Antibody Fv design against an HTH cro/C1-type domain protein

The Fv covers a mostly helical surface, rich in arginine and glutamate, on an HTH cro/C1-type domain-containing protein from Pseudomonadota. All structures and effects on binding described here come from computation, not experiment.

Target: MAKPSTRTYSRYSRDAARLLGLMIRTARIERKLTVEELAERAGVSRGLVYRAEEGDMGCAIGAVFELANIVGVPLFTPDQALMTLHTANAEKTLSLMPRSVYHSKKVINDDF

Starting design: VH: EVQLQESGPSLVKPSQTLSLTCSVTGDVDTIDEISWIRKFPGNKLEYMGYINTKSKAKYHPSLKSRISITRDTSKNQYYLQLNSVTTEDTATYYCASDNTGVWGAGTTVTVSS VL: DIVLTQSPATLSVTPGDSVSLSCRASQSVDDELHWYQQKSHESPRLLIKYANQLVSGIPSRFSGSGSGTDFTLSINSVETEDFGMYFCQQLKSSIYTFGGGTKLEIK

Modelled complex:
Amino acid sequence: MAKPSTRTYSRYSRDAARLLGLMIRTARIERKLTVEELAERAGVSRGLVYRAEEGDMGCAIGAVFELANIVGVPLFTPDQALMTLHTANAEKTLSLMPRSVYHSKKVINDDF
Amino acid sequence: EVQLQESGPSLVKPSQTLSLTCSVTGDVDTIDEISWIRKFPGNKLEYMGYINTKSKAKYHPSLKSRISITRDTSKNQYYLQLNSVTTEDTATYYCASDNTGVWGAGTTVTVSS
Amino acid sequence: DIVLTQSPATLSVTPGDSVSLSCRASQSVDDELHWYQQKSHESPRLLIKYANQLVSGIPSRFSGSGSGTDFTLSINSVETEDFGMYFCQQLKSSIYTFGGGTKLEIK
Repeated sequence: MAKPSTRTYSRYSRDAARLLGLMIRTARIERKLTVEELAERAGVSRGLVYRAEEGDMGCAIGAVFELANIVGVPLFTPDQALMTLHTANAEKTLSLMPRSVYHSKKVINDDF
Repeated sequence: EVQLQESGPSLVKPSQTLSLTCSVTGDVDTIDEISWIRKFPGNKLEYMGYINTKSKAKYHPSLKSRISITRDTSKNQYYLQLNSVTTEDTATYYCASDNTGVWGAGTTVTVSS
Repeated sequence: DIVLTQSPATLSVTPGDSVSLSCRASQSVDDELHWYQQKSHESPRLLIKYANQLVSGIPSRFSGSGSGTDFTLSINSVETEDFGMYFCQQLKSSIYTFGGGTKLEIK
């Protein structure tokens, strides 16, 4: 069986994309930017701006994040300094973990 | 939902200016851009250009010297002017909302003497 | 100018047949491609947006696939109401060009 030509997503994921899109559209309008002006600043097509604002799950994440940043919608943190701090903390945490996930070893009764 | 309806003359003489109106009703605040598209005899479609919410328009390069797209925000109307028409401009003209994919019903314009 | 070439120009089928319509772009349009259906004396109706996203209210027998330069509209088990013209449209450039169309007609 060939894999599906389209992906399905959970309601929560779709709602998250929808909410981010609404926030981007709201912020763009508040800043008095047209779709064309936002697209030009982000280096994307007008259609991609439409898609992002509608919550289209097929948009490249980097493009959506750039649109949010340009119009001032916060992502994970309210500013660059906190973004940098949280990123550094996440990297430190990862460095203290195993480099990959392994199969669990079969539980062997080692009572003695 | 939005609804779009084109209006204007069905017959225009060569060398005259074709003027069409697109009237928009319904959820008019959802409109980001209105475009004009025409369909020639023989079923070829041409995207003529669009206008945004700041009344800035962009046009197909082949039409740029003789086309004008404008709007009246108080009437929710959008206008197409095409100067110096020839029989090759005979077509069905549509307005469309690009972000919603909704088209008007179209209006057929014949250019002949 | 991004040129869209649709093939075949005409496709004659019997209701119940499954068909594929092709659209090829002269340069990559990523997934920025729409498919429209236009029946006689009607305005075009958007079927598929962005290569593969079925528009709400369009029957599931329609599907789209492809990216870059090669795109396909598929109709699984054609119904009598499906006969008419089909157009692709690219949205990569600021001026959205159309393909020349494929006429789907009854055999």

Numbering runs sequentially along each chain, rather than by an antibody scheme. The heavy chain meets the target from R25 to E37, the light chain from S45 to D56, and both reach target R46. Each mutant is made from the running best and compared with it.

1. Against the target, heavy-chain K58Y makes for an essentially unchanged binder in the model. This CDR-H2 lysine forms a salt bridge with target E36. Tyrosine still packs there and offers a hydrogen bond instead, while heavy-chain Y50 loses touch with E36. The charge appears replaceable, but the starting design remains the running best.

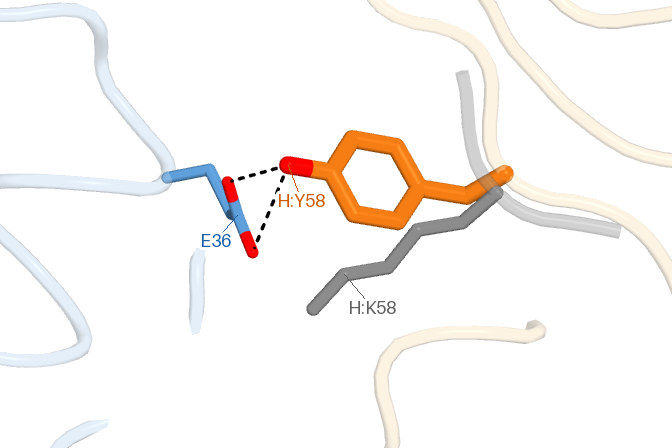
Heavy-chain K58Y beside target E36, with the old side chain in gray, the new one in orange and target residues in blue. In every panel, a dashed line is a polar contact in that particular model; the text counts only contacts that most of the models share.

2. Light-chain Y50N seems not to matter for predicted binding. In CDR-L2, the tyrosine packs against target R51 and hydrogen-bonds to the backbone of target G47. Asparagine keeps only the packing, which suggests that the hydrogen bond is worth little. The substitution is not kept.

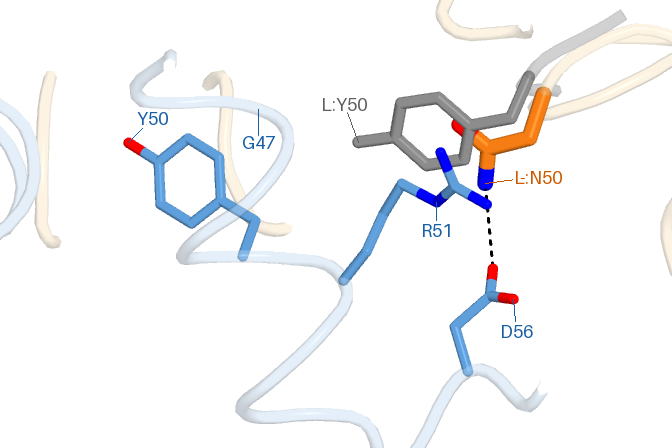
Light-chain Y50N with target G47, Y50, R51 and D56.

3. Heavy-chain N99H is likely an improvement, by prediction, and becomes the running best. Both residues at this CDR-H3 position rest against target Y50, but a histidine ring may suit that aromatic neighbor better. Elsewhere, light-chain N52 picks up target S5 and heavy-chain D98 loses its salt bridge to target R46, so the source of the gain is uncertain.

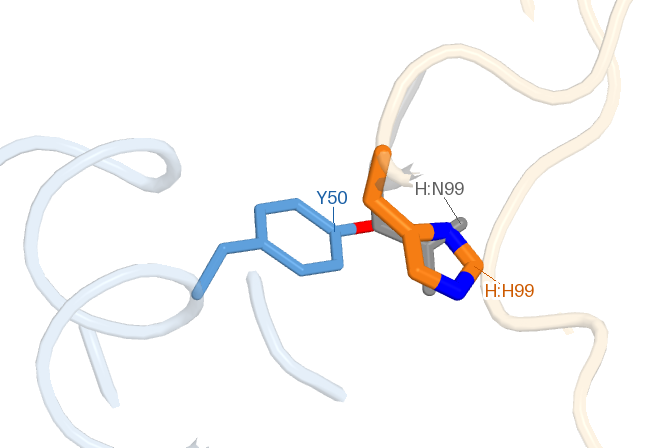
Heavy-chain N99H beside target Y50.

4. Light-chain Y50W makes for a better predicted binder and is carried forward. The tyrosine by now touches only target R51, whereas tryptophan spreads across target G47, Y50 and R51 and hydrogen-bonds to E54. Light-chain E32 also gains packing against target L48 and R51. The larger indole probably covers surface that neither tyrosine nor asparagine fills.

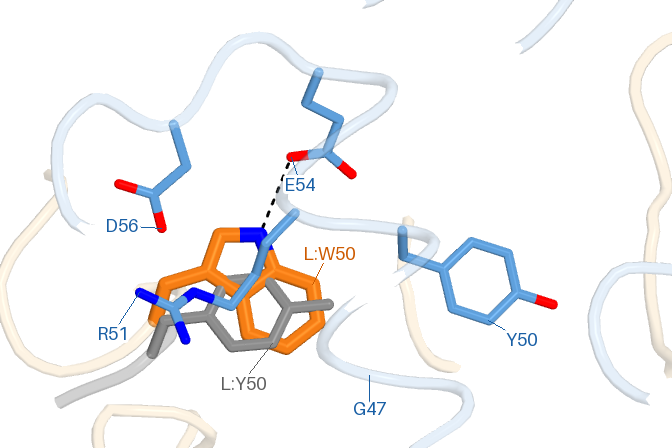
Light-chain Y50W with target G47, Y50, R51, E54 and D56.

5. Heavy-chain K54W seems to hurt modelled binding badly and is dropped. This CDR-H2 lysine makes a salt bridge with target E37, hydrogen-bonds to the backbone of target K32, and packs against T34 and E37. Tryptophan lies against K32 and T34 but makes neither polar link, and heavy-chain K56 loses its salt bridge to target E36. Bulk appears to be a poor replacement for charge here.

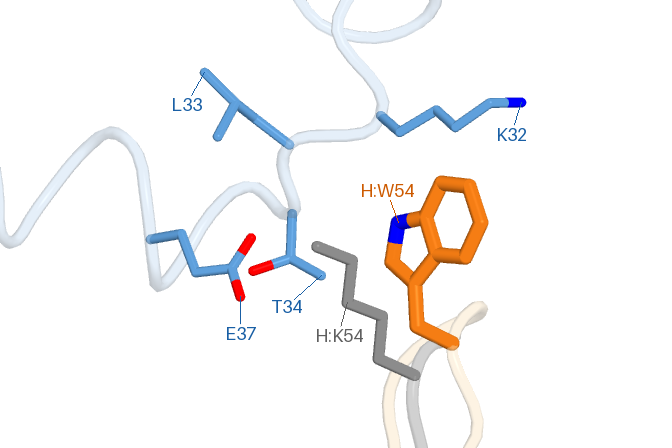
Heavy-chain K54W with target K32, L33, T34 and E37.

6. Light-chain D31Y is likely a wash in the model and is not kept. The CDR-L1 aspartate forms a salt bridge with target R51, which tyrosine only grazes. That pair may be exposed enough that water competes for it, leaving little to lose.

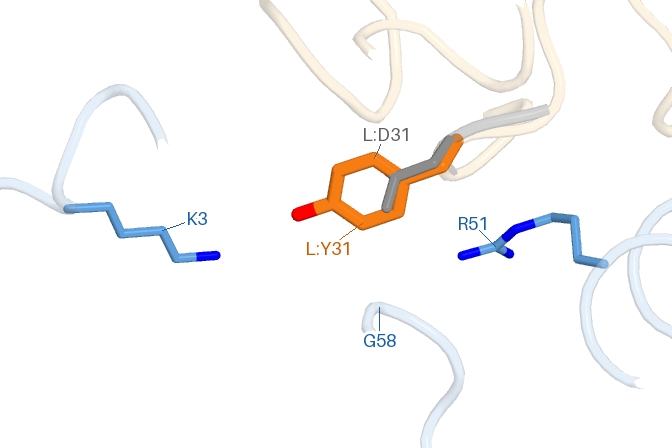
Light-chain D31Y with target K3, R51 and G58.

7. Heavy-chain H99N, a return to the starting residue, makes for a worse predicted binder. Asparagine still touches target Y50, but heavy-chain E33 no longer packs against that ring, and heavy-chain D32 sits near the like charge of target E53. Histidine stays, and may help by holding its neighbors in place.

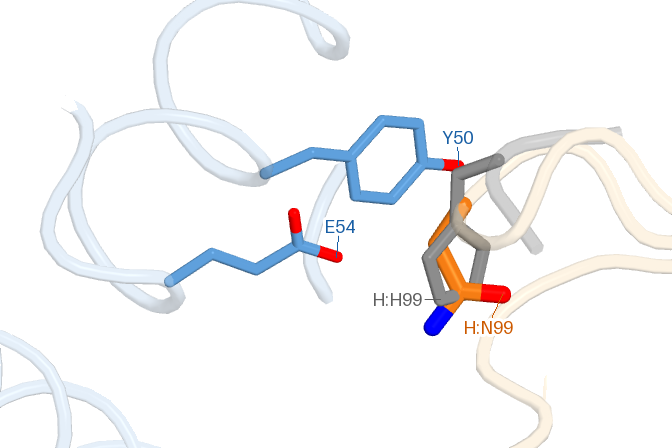
Heavy-chain H99N with target Y50 and E54.

8. Light-chain W50E seems to hurt predicted binding severely and is discarded. Glutamate retains the packing against target R51, gives up G47, Y50 and the hydrogen bond to E54, and brings a negative charge close to target D56. Lost coverage and repulsion probably both contribute, since the small, neutral asparagine was tolerated in place of tyrosine.

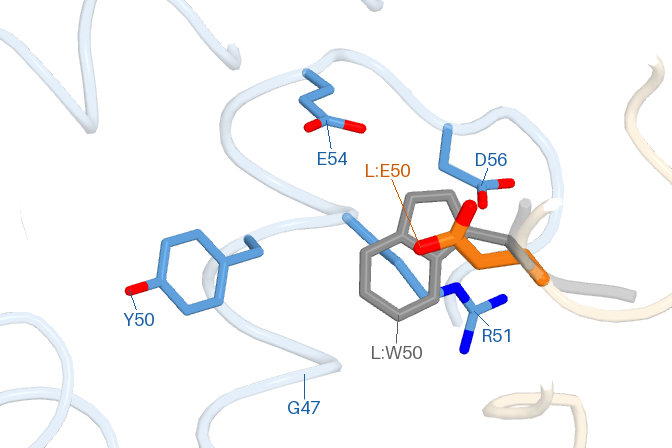
Light-chain W50E with target G47, Y50, R51, E54 and D56.

9. Light-chain K49Y is likely a setback, as computed, so lysine stays. Although it belongs to the framework, this lysine forms a salt bridge with target E54. Tyrosine merely brushes target D56, and light-chain E32 loses its contacts with target G47 and L48. A positive charge appears to suit this acidic patch.

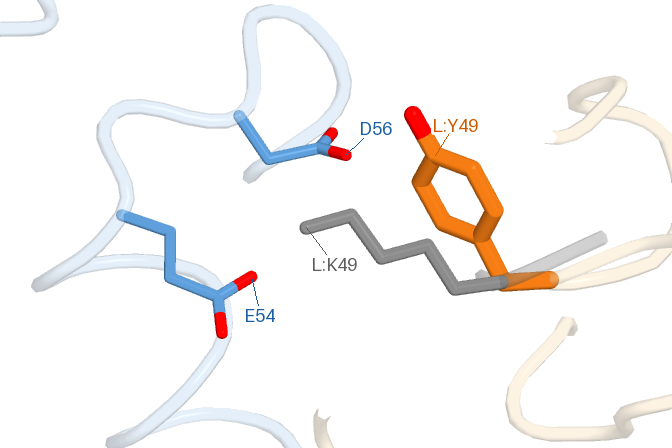
Light-chain K49Y with target E54 and D56.

10. Heavy-chain K54Y makes for a far worse binder in the model and is not kept. Tyrosine packs only against target T34, without the lysine's links to target K32 and E37. Heavy-chain K56 switches its salt bridge from target E36 to E37, evidently without making up the loss. Both aromatic replacements thus point to a need for the lysine's charge and reach.

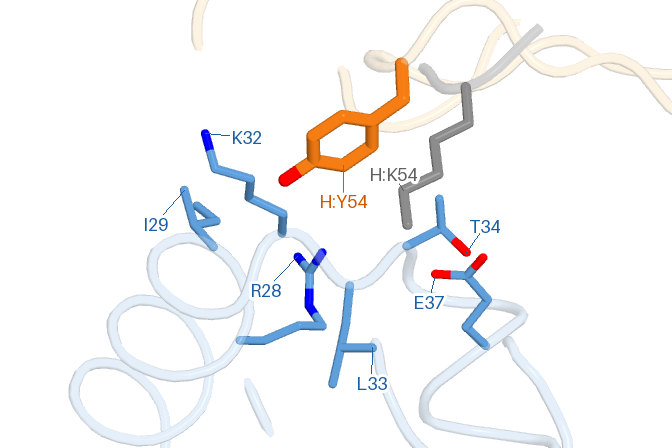
Heavy-chain K54Y with target R28, I29, K32, L33, T34 and E37.

11. Heavy-chain Y50S seems to hurt computed binding greatly and is dropped. This CDR-H2 tyrosine hydrogen-bonds to target E36 and packs against target R46, while serine makes no lasting contact. The Fv shifts on the target, heavy-chain E33 loses its hold on target Y50, and heavy-chain K58 ends up near the positive charge of R46. The ring probably helps fix the binding orientation.

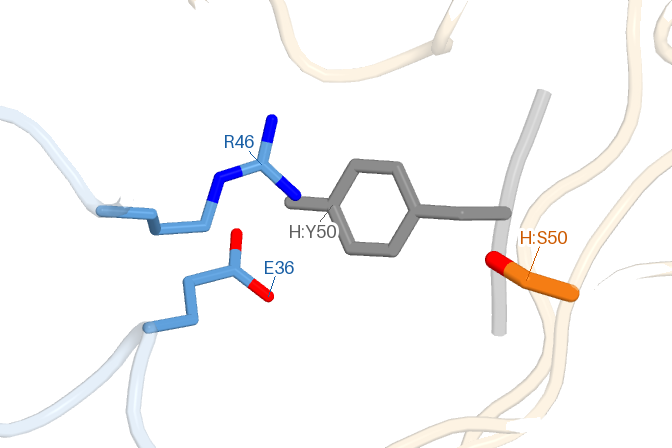
Heavy-chain Y50S with target E36 and R46.

12. Light-chain Y96W is likely an improvement in the model and becomes the running best. The CDR-L3 tyrosine packs against target R46 and hydrogen-bonds to it. Tryptophan gives up that bond but spans both R46 and target Y50. Heavy-chain H99 also gains a hydrogen bond to target E54, and the backbone of heavy-chain T30 gains one to target R25. Wider aromatic contact and these adjustments plausibly outweigh the lost bond.

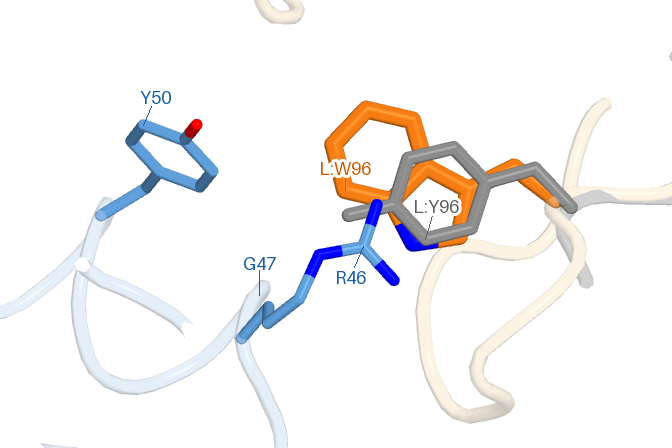
Light-chain Y96W with target R46, G47 and Y50.

13. Heavy-chain H99N, now alongside light-chain W96, again makes for a worse predicted binder. Asparagine keeps the contact with target Y50 but lacks histidine's hydrogen bond to target E54, and light-chain W50 comes off target Y50. Histidine is retained; since it was favored before that bond appeared, its ring probably matters too.

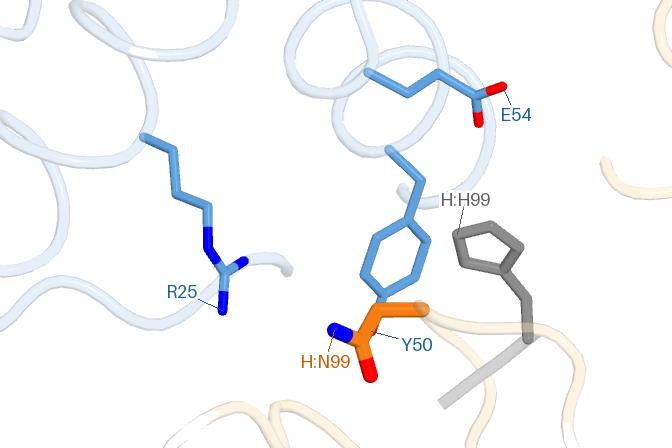
Heavy-chain H99N with target R25, Y50 and E54.

14. Light-chain L91P seems to hurt predicted binding and is set aside. Leucine and proline alike only skim target S45 and G47, so direct contacts do not explain the result. Proline may distort CDR-L3 and disturb the adjacent CDR-L1, where light-chain D31 loses a salt bridge to target K3 and light-chain E32 loses packing against target G47 and L48.

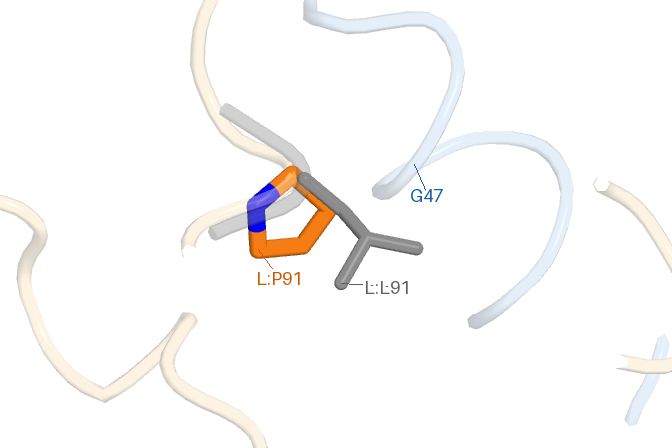
Light-chain L91P beside target G47.

15. Light-chain K92I is likely a wash, by prediction, and is not adopted. Either side chain at this CDR-L3 position makes only marginal contact with target S45. Light-chain E32 regains a hydrogen bond to the backbone of target L48, to no evident benefit.

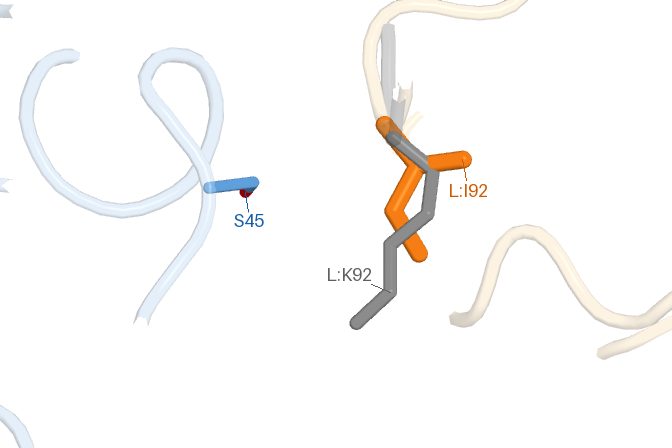
Light-chain K92I beside target S45.

16. Heavy-chain N52D makes for much the same binder in the model, and the running best stands. Both side chains pack against target T34 from CDR-H2. Aspartate adds a negative charge near target E36 without apparent cost, perhaps because nearby heavy-chain lysines offset it.

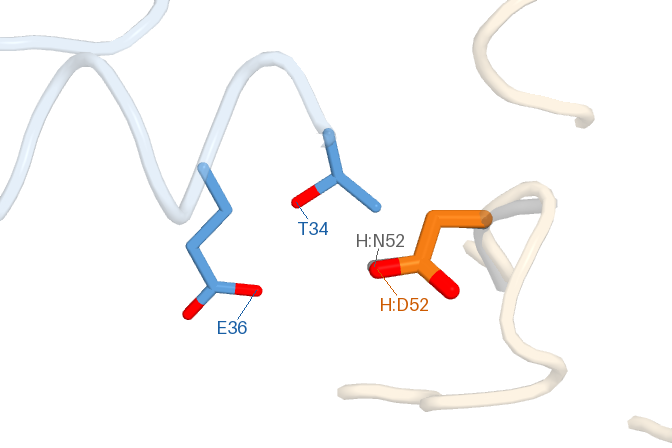
Heavy-chain N52D with target T34 and E36.

The best design overall carries heavy-chain N99H with light-chain Y50W and Y96W. It is predicted to bind far better than the start, and its interface is modelled with confidence.

Final design: VH: EVQLQESGPSLVKPSQTLSLTCSVTGDVDTIDEISWIRKFPGNKLEYMGYINTKSKAKYHPSLKSRISITRDTSKNQYYLQLNSVTTEDTATYYCASDHTGVWGAGTTVTVSS VL: DIVLTQSPATLSVTPGDSVSLSCRASQSVDDELHWYQQKSHESPRLLIKWANQLVSGIPSRFSGSGSGTDFTLSINSVETEDFGMYFCQQLKSSIWTFGGGTKLEIK

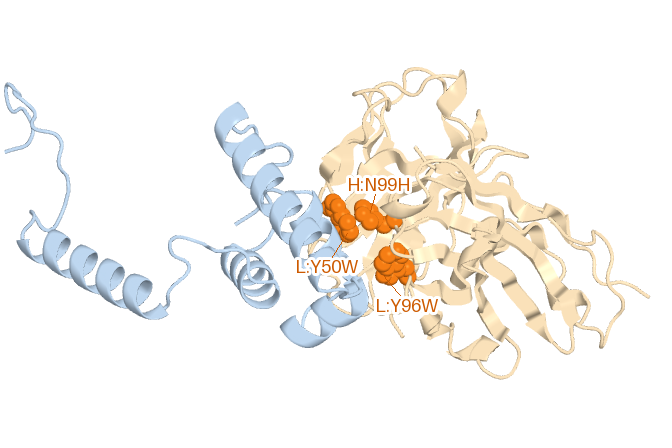
The whole final complex, with the target in pale blue, the binder in pale orange and the side chains that differ from the start as orange spheres.

The predictions favor an aromatic center over target R46, G47, Y50 and R51: tryptophan at light-chain 50 and 96, histidine at heavy-chain 99 and tyrosine at heavy-chain 50. Around it, they favor lysine at heavy-chain 54 for target E37 and at light-chain 49 for target E54. Heavy-chain D32 and E33 pair with target arginines in both the starting and final models, though neither was varied. Heavy-chain 52 and 58 and light-chain 31 and 92 each tolerate the one substitution tried.

The predictions argue against aromatics in place of those two lysines, an acid at light-chain 50, serine at heavy-chain 50, asparagine at heavy-chain 99 and proline at light-chain 91.